Design review of a minibinder against a Macrococcus virulence factor

The target was a virulence factor from Macrococcus, or possibly one domain of it.

Target sequence: MHEVCYAGSSNGGYPGIKAKEDRIQQALNDAKKAEQAFNEAYRMTKELVSFIEGSEWHGEYKESVYNMINIMASFQGDLNGAISEHVEAIDALYQSLSEYDALSITQAVRGVNV

Starting binder sequence: MSELAKVFKDLVEQLKEQAKKLEDELPRDPPPRHHDDDDDDDDEPEHEELLQKALQLVDVIDDAAVAVAVEADELEEVREL

Folding the sequences together gives this model.
Amino acid sequence: MHEVCYAGSSNGGYPGIKAKEDRIQQALNDAKKAEQAFNEAYRMTKELVSFIEGSEWHGEYKESVYNMINIMASFQGDLNGAISEHVEAIDALYQSLSEYDALSITQAVRGVNV
Amino acid sequence: MSELAKVFKDLVEQLKEQAKKLEDELPRDPPPRHHDDDDDDDDEPEHEELLQKALQLVDVIDDAAVAVAVEADELEEVREL
């Protein structure tokens, strides 16, 4: 697969804190995409459980497959909470860096140096 | 934070393996062992719909695992700054 190579964007040199802030914001956006994809998978697993429950499929083979899908659903339920907390943790980190950066600018404007 | 992302990446990889096992357990052919003069070959859509849903689920889980790996890598890069 051949990708057209663009010259890198020249966004001038930002301070180290701004570079971390931008990378964390990118990670936050990608974590939200991951959360959306996981939530879609979880919904599909629950739909599969409901499909089997509403079917007339019976037997030991059906019970084995049904049990496996239910274990997956239970695991996905726990992950759903955990990935939401993961996204929130990244968001909190981003907010903390943004507040620190704003405070540094405010201190420079007021001429207060501690 | 990158340690938490590594834990999530590992858990999603475990989910991907569970989905793979599910895919392997689903027969491509309907289970035909019970021919009691029941003409149930019209139930093929139900088995095929189950298989299609399971294959779609595996695809979506794989996409989710890729997305988690991407954000985990980005967090590791921040940690190294």

Nothing here rests on a binding experiment, as every structure and every outcome was computed.

The first step combined K21E in the binder's first helix with E74K in its second. K21 had only grazed target M68, while E74 had hydrogen-bonded to target Q26 and rested against A27 and the similarly charged D30. Predicted affinity decreased sharply relative to the starting design. The variant could not be placed on the target with confidence, so there were no new contacts to show which charge reversal was responsible.

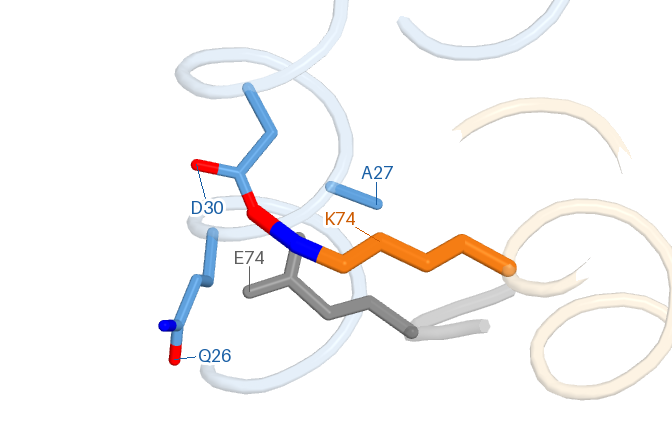
E74K is shown beside target Q26, A27 and D30, with the old side chain in gray, the new one in orange and the target's residues in blue. The close-ups each come from a single predicted structure, whose polar contacts are dashed; the text goes by what most predictions agree on, which may be fewer bonds.

Step 2 introduced L75N and L81D near the binder's C-terminus, where L75 had lain against target A27 and I90, and L81 against target K20. The pair was predicted to destabilize the complex severely, and no reliable binding arrangement emerged. Replacing leucines with polar groups probably removed useful nonpolar contact, although the effects of the two mutations could not be separated.

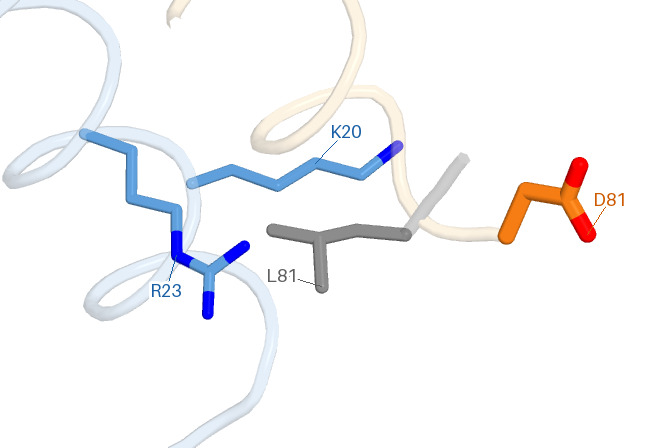
L81D is shown near target K20 and R23, with the variant superimposed on the earlier design's pose.

Step 3 paired L11V with V78I. In the first helix, L11 had touched target F75 and L79, and in the second, V78 had touched target R23 and I24. Predicted affinity decreased. I78 kept the same partners, but V11 no longer reached F75, and binder M1 came away from target A89, I90 and L93. These losses may have outweighed gains elsewhere, such as binder V12 meeting target F38.

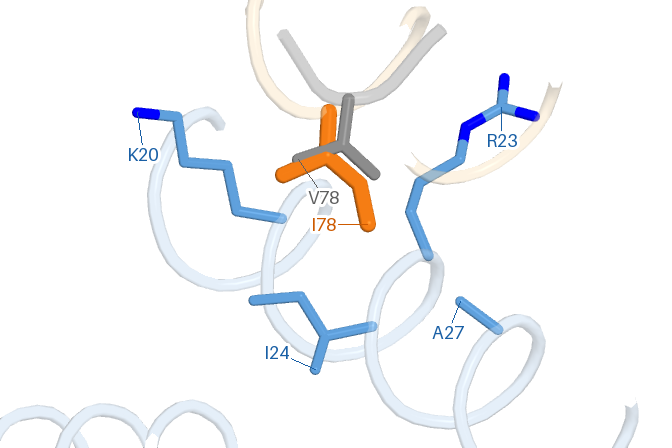
V78I is shown with target K20, R23, I24 and A27.

Step 4 made the single mutation A19N, at a first-helix alanine that had just brushed target M72. It was predicted to destabilize the complex. N19 found no lasting partner, and binder M1 again lost its hold on the target. Asparagine favors helices less than alanine does, which might account for a result that the local contacts did little to explain.

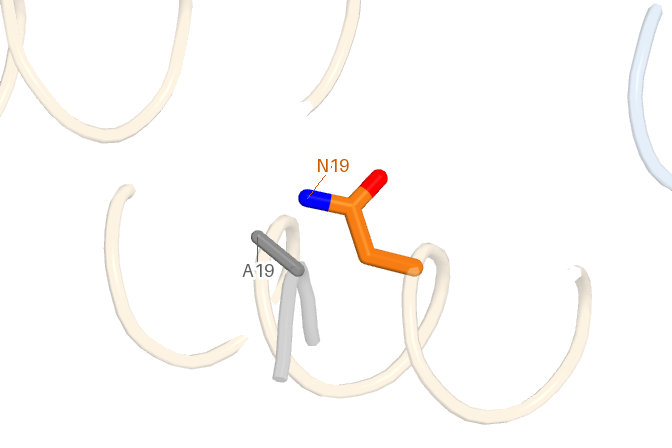
A19N is shown with the old binder superimposed on the new pose and no target residue near enough to draw.

In step 5, E74R replaced the glutamate beside target Q26, A27 and D30, and L81N replaced the leucine resting on target K20. The result was a decrease in predicted affinity. R74 kept the hydrogen bond to Q26 and formed a salt bridge with D30, while N81 made a backbone hydrogen bond to K20. However, binder Q18, K53 and V60 lost contact with target M72, F51 and E40, respectively. The new polar bonds apparently did not make up for the lost packing.

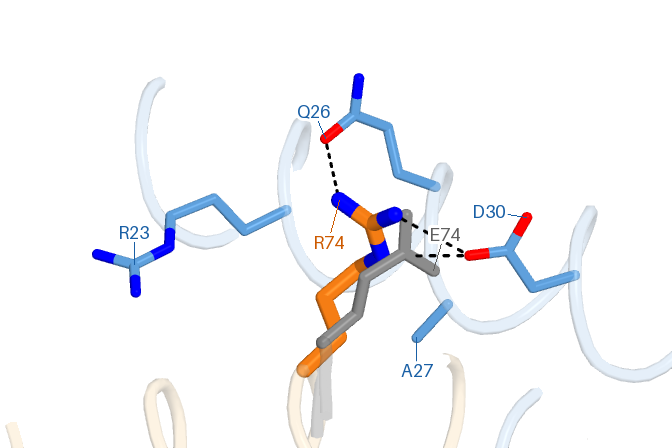
E74R is shown with target R23, Q26, A27 and D30.

Step 6 tested E49L, early in the second helix, where the glutamate had leaned on target F51. Predicted affinity was essentially unchanged, and the starting design remained the running best. L49 touched the same ring, and binder V12 picked up target F38. The nonpolar stem of glutamate may already have supplied what F51 could use from this position.

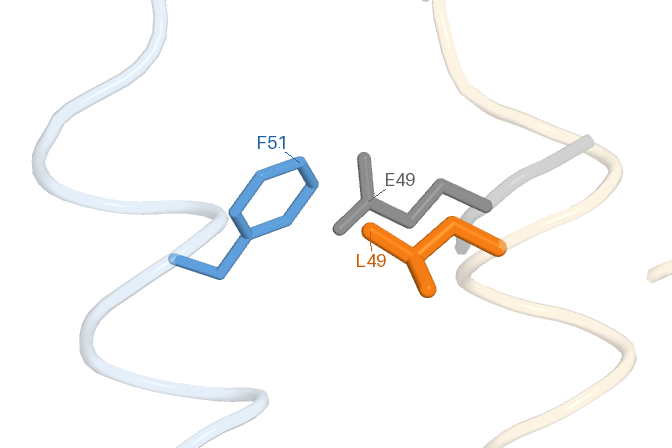
E49L is shown next to target F51.

Step 7 combined E46S and L81K. E46 had contacted target F51 and S55 and hydrogen-bonded to the backbone of target E56, while L81 had lain along target K20. Together the mutations were predicted to destabilize the complex. S46 retained only F51, and K81 hardly reached K20. Either the lost hydrogen bond or the placement of one lysine near another could have contributed, despite a new contact between binder P31 and target W57.

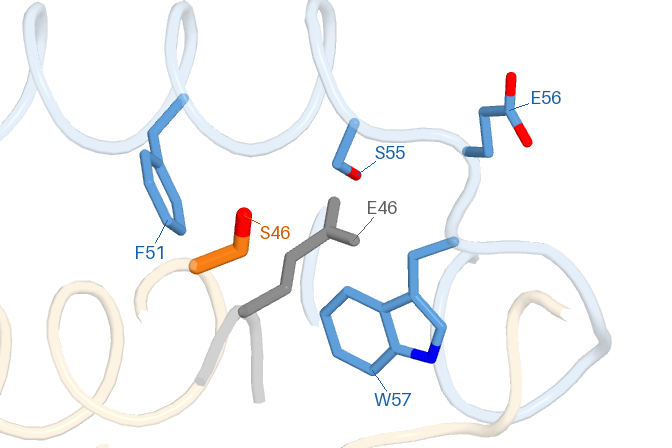
E46S is shown with target F51, S55, E56 and W57.

Step 8 brought in F8L and K53R. F8, in the first helix, had sat against target A82, I83 and H86, and K53, in the second, against target L48 and F51. Predicted affinity increased, and both mutations were carried forward in a new running best. L8 kept the phenylalanine's partners, whereas R53 touched only L48. Leucine may have fitted its patch more easily than the rigid ring, but the contacts did not explain the gain, and neither mutation was tested alone.

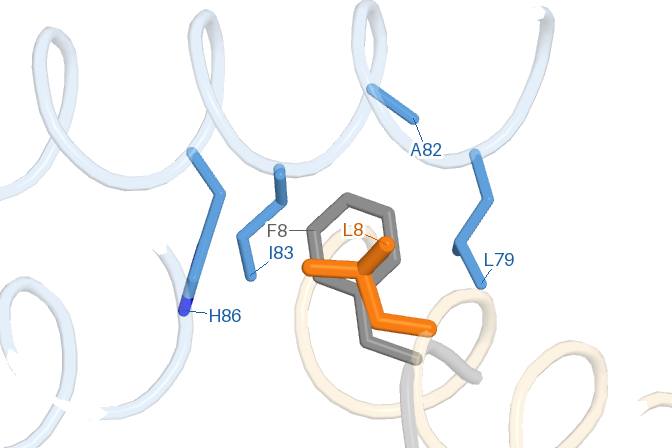
F8L is shown with target L79, A82, I83 and H86.

Step 9 made L57S in the second helix, where the leucine had nestled among target A41, M44 and T45. A large decrease in predicted affinity followed. Serine kept A41 and hydrogen-bonded to target Q76 but lost M44 and T45, and contacts shifted along both binder helices. A small polar side chain was probably a poor substitute for leucine's bulk on this largely hydrophobic surface, even with a hydrogen-bond partner available.

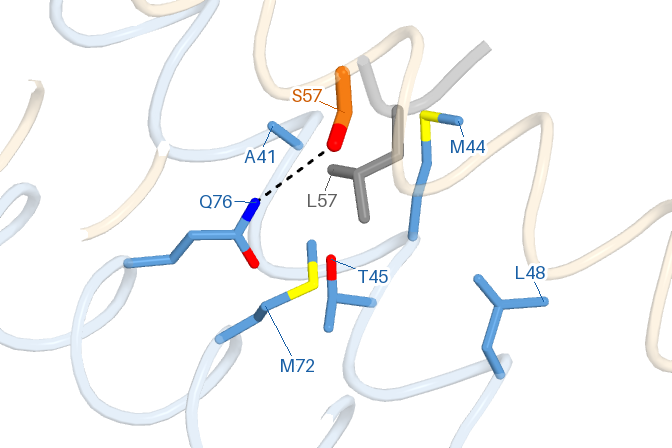
L57S is shown among target A41, M44, T45, L48, M72 and Q76.

Step 10, A64G, removed a second-helix methyl group that had pressed against target A37 and F38. This was predicted to stabilize the complex greatly, and the variant became the running best. G64 only skimmed target A34, A37 and F38, while binder A67 gained target K33 and binder P27 left target Y61. Glycine usually costs helix stability, so the gain suggested a spot tight enough that even a methyl group hindered the helices from settling together.

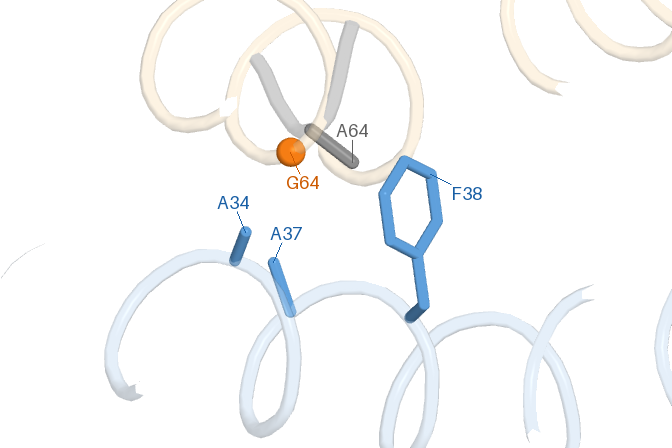
A64G is shown opposite target A34, A37 and F38.

Step 11 introduced L15N at a first-helix leucine that had contacted target F38, F75, Q76 and L79. Predicted affinity increased, so N15 joined L8, R53 and G64 in the running best. The asparagine touched only F75 and L79, but binder R53 now reached target F51 and binder L57 reached target M72. A polar residue is an unusual fit among such nonpolar neighbors, and its smaller size may have let the rest of the binder seat better.

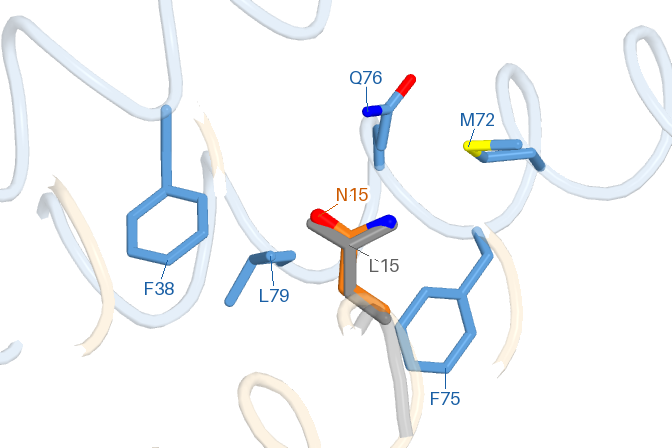
L15N is shown with target F38, M72, F75, Q76 and L79.

Step 12 reversed a charge in the loop between the binder's helices with D29K, at a residue that had made no consistent contact with the target. Predicted affinity stayed about level, and the mutation was not kept. K29 grazed target Y61, and nearby binder L26 and P30 also engaged that tyrosine, while binder R53 lost target F51. The side chain was probably too peripheral for its charge to matter much.

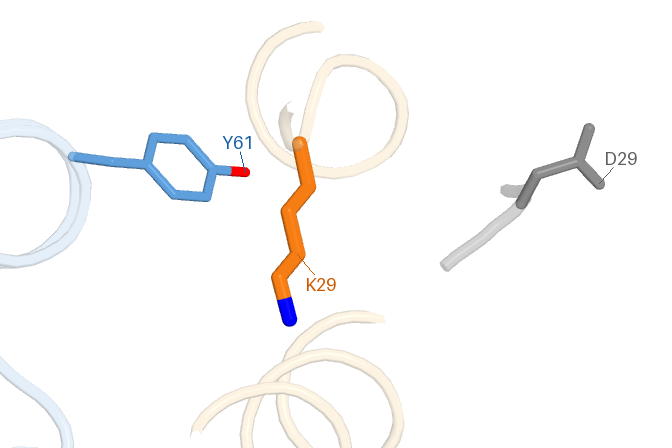
D29K is shown near target Y61, with the old binder superimposed on the new pose.

Step 13 combined E71D and E74N. E71 had touched target A27, D30 and A31 and hydrogen-bonded to target H86. E74 had touched target Q26 and A27, bonding to the backbone of A27 while lying close to the negative charge of D30. The pair was predicted to destabilize the complex. D71 kept the bond to H86 but no longer packed against it or A27, and N74 traded the backbone bond for one to D30. Binder L4 also lost target H86. The shorter reach of one or both side chains may have cost more than relieving the charge repulsion gained.

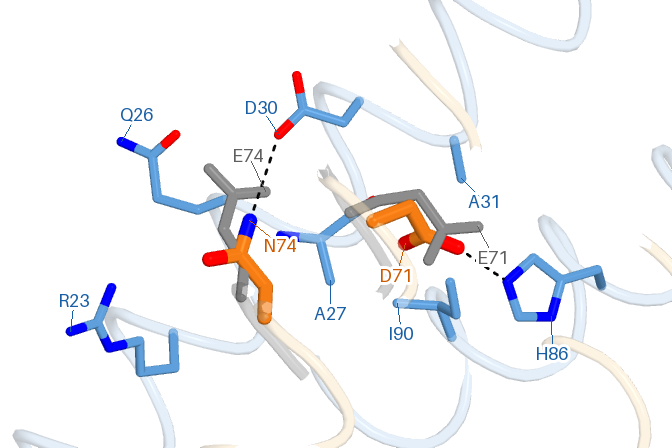
E71D and E74N are shown with target R23, Q26, A27, D30, A31, H86 and I90.

Step 14 tested V12R in the first helix, where the valine had rested on target F38. Predicted affinity decreased steeply. R12 found no stable partner, binder L8 lost target A82 and I83, and binder M1 lost target I90, although binder V68 now met F38. A long, charged side chain probably could not be accommodated beside the aromatic ring and disturbed the seating of the binder's N-terminal end.

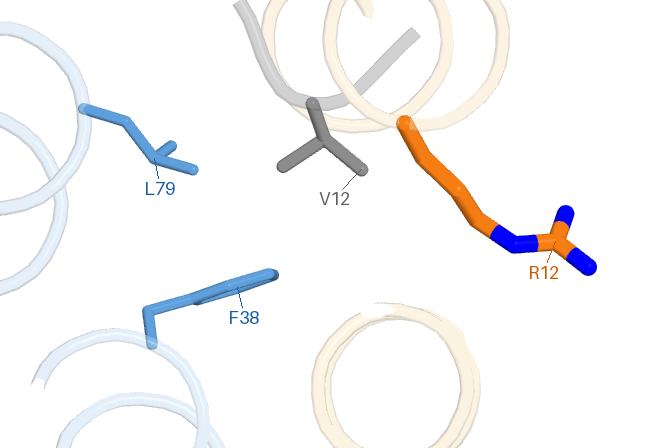
V12R is shown with target F38 and L79.

Step 15 made L4T near the start of the first helix, where the leucine had lain against target E85 and H86. The predicted stability of the complex hardly moved, and the running best was retained. T4 made only glancing contact with H86, and binder L57 lost target M72. The leucine's packing at this end of the interface therefore seemed to contribute little.

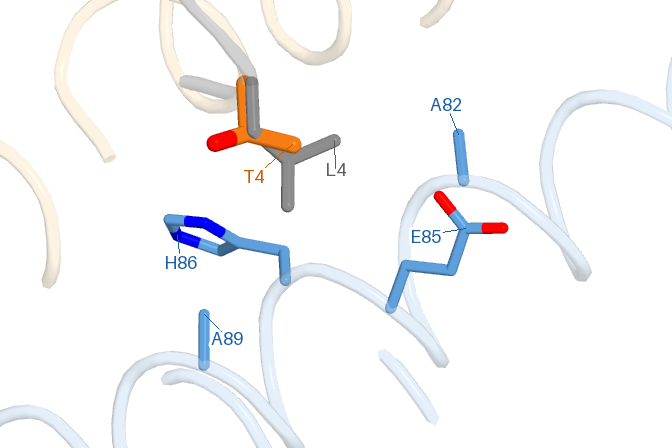
L4T is shown with target A82, E85, H86 and A89.

In step 16, G64M placed methionine where glycine had lightly touched target A34, A37 and F38. The mutation was predicted to destabilize the complex strongly. M64 made contact with A34 and F38, but binder V12, R53 and L57 lost target F38, F51 and M72, respectively, with L57 moving onto target T45. The added bulk probably pushed the binder out of its close fit, consistent with glycine also having outperformed alanine here.

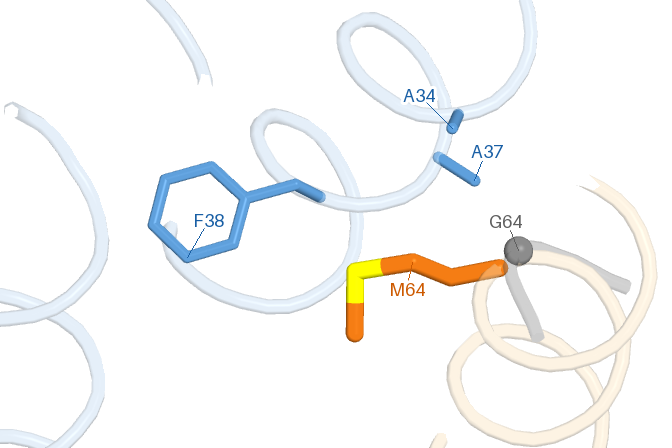
G64M is shown opposite target A34, A37 and F38.

Step 17 paired D29K with E71D. D29 had had no regular partner, while E71 had contacted target A27, D30, A31 and H86. There was no appreciable change in predicted affinity, and neither mutation was adopted. K29 formed no lasting contact, and D71 kept D30, A31 and the hydrogen bond to H86. Since D29K alone had also been neutral, aspartate appeared acceptable at position 71, which pointed to E74N, or its combination with E71D, as the likelier cause of the decrease in step 13.

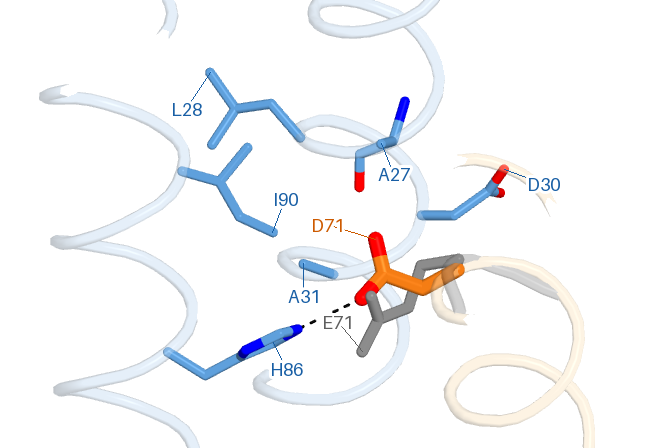
E71D is shown with target A27, L28, D30, A31, H86 and I90.

Step 18 introduced V78A at the end of the second helix, where the valine had touched target K20, R23 and I24 and made a backbone hydrogen bond to K20. Predicted affinity remained much the same, leaving the running best in place. A78 kept the hydrogen bond and the contact with I24, while binder R53 lost target F51. Valine's extra packing against K20 and R23 was apparently dispensable.

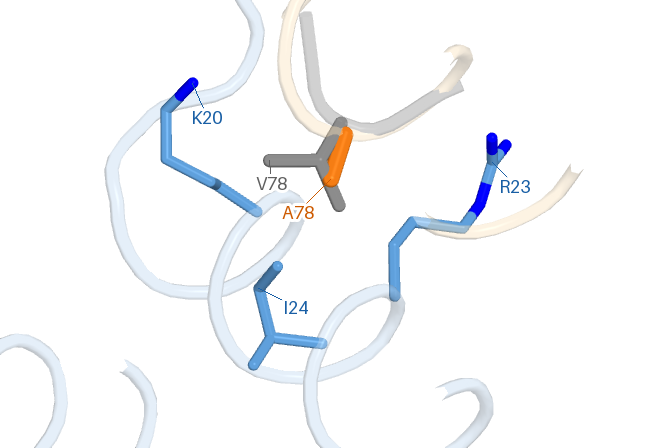
V78A is shown with target K20, R23 and I24.

The best design overall was the one from step 11, carrying F8L, L15N, K53R and A64G. Its predicted affinity was far above that of the starting design, and its interface was modelled with confidence.

Final binder sequence: MSELAKVLKDLVEQNKEQAKKLEDELPRDPPPRHHDDDDDDDDEPEHEELLQRALQLVDVIDDGAVAVAVEADELEEVREL

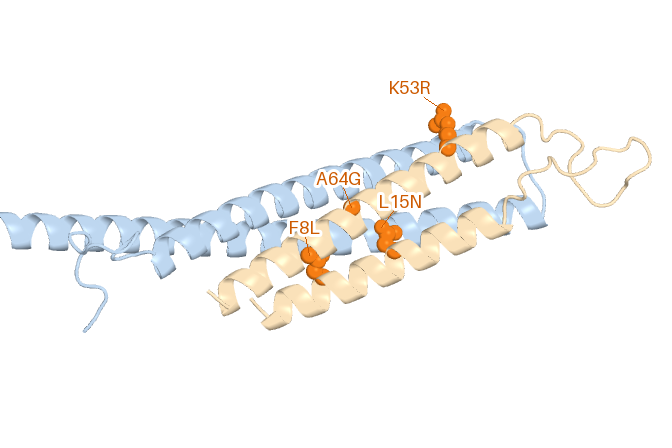
The whole final complex is shown with the target in pale blue, the binder in pale orange and the side chains that differ from the start as orange spheres.

Taken together, the predictions favored two binder helices lying close against a largely nonpolar target surface, with side chains sized to the available room. The clearest preferences were for glycine at binder position 64, opposite target A34, A37 and F38, for a hydrophobic residue such as leucine at 57, against target A41, M44 and M72, and for a compact nonpolar residue such as valine at 12, against target F38. Asparagine was preferred to leucine at binder position 15, beside target F75 and L79. Binder L8, on target A82, I83 and H86, and binder R53, on target L48 and F51, were favored as a pair. Binder L22, L50 and V60 supplied further nonpolar packing but were never varied.

Among the polar contacts, the models accepted either glutamate or aspartate at binder position 71 as a hydrogen-bond partner for target H86. Every variant that replaced binder E74 had lower predicted affinity, despite that residue's closeness to target D30, and the same held for replacements of binder L11, E46, L75 and L81. All of these came with a second mutation, so the case for keeping each residue was tentative. Binder positions 4, 29, 49 and 78 tolerated substitution, with threonine, lysine, leucine and alanine, respectively, making little predicted difference.

The predictions argued most strongly against bulk at binder position 64, a small polar residue at 57 and a long charged one at 12, and against the pairs K21E with E74K and L75N with L81D. They also gave no support to trading existing packing for a new hydrogen bond or salt bridge.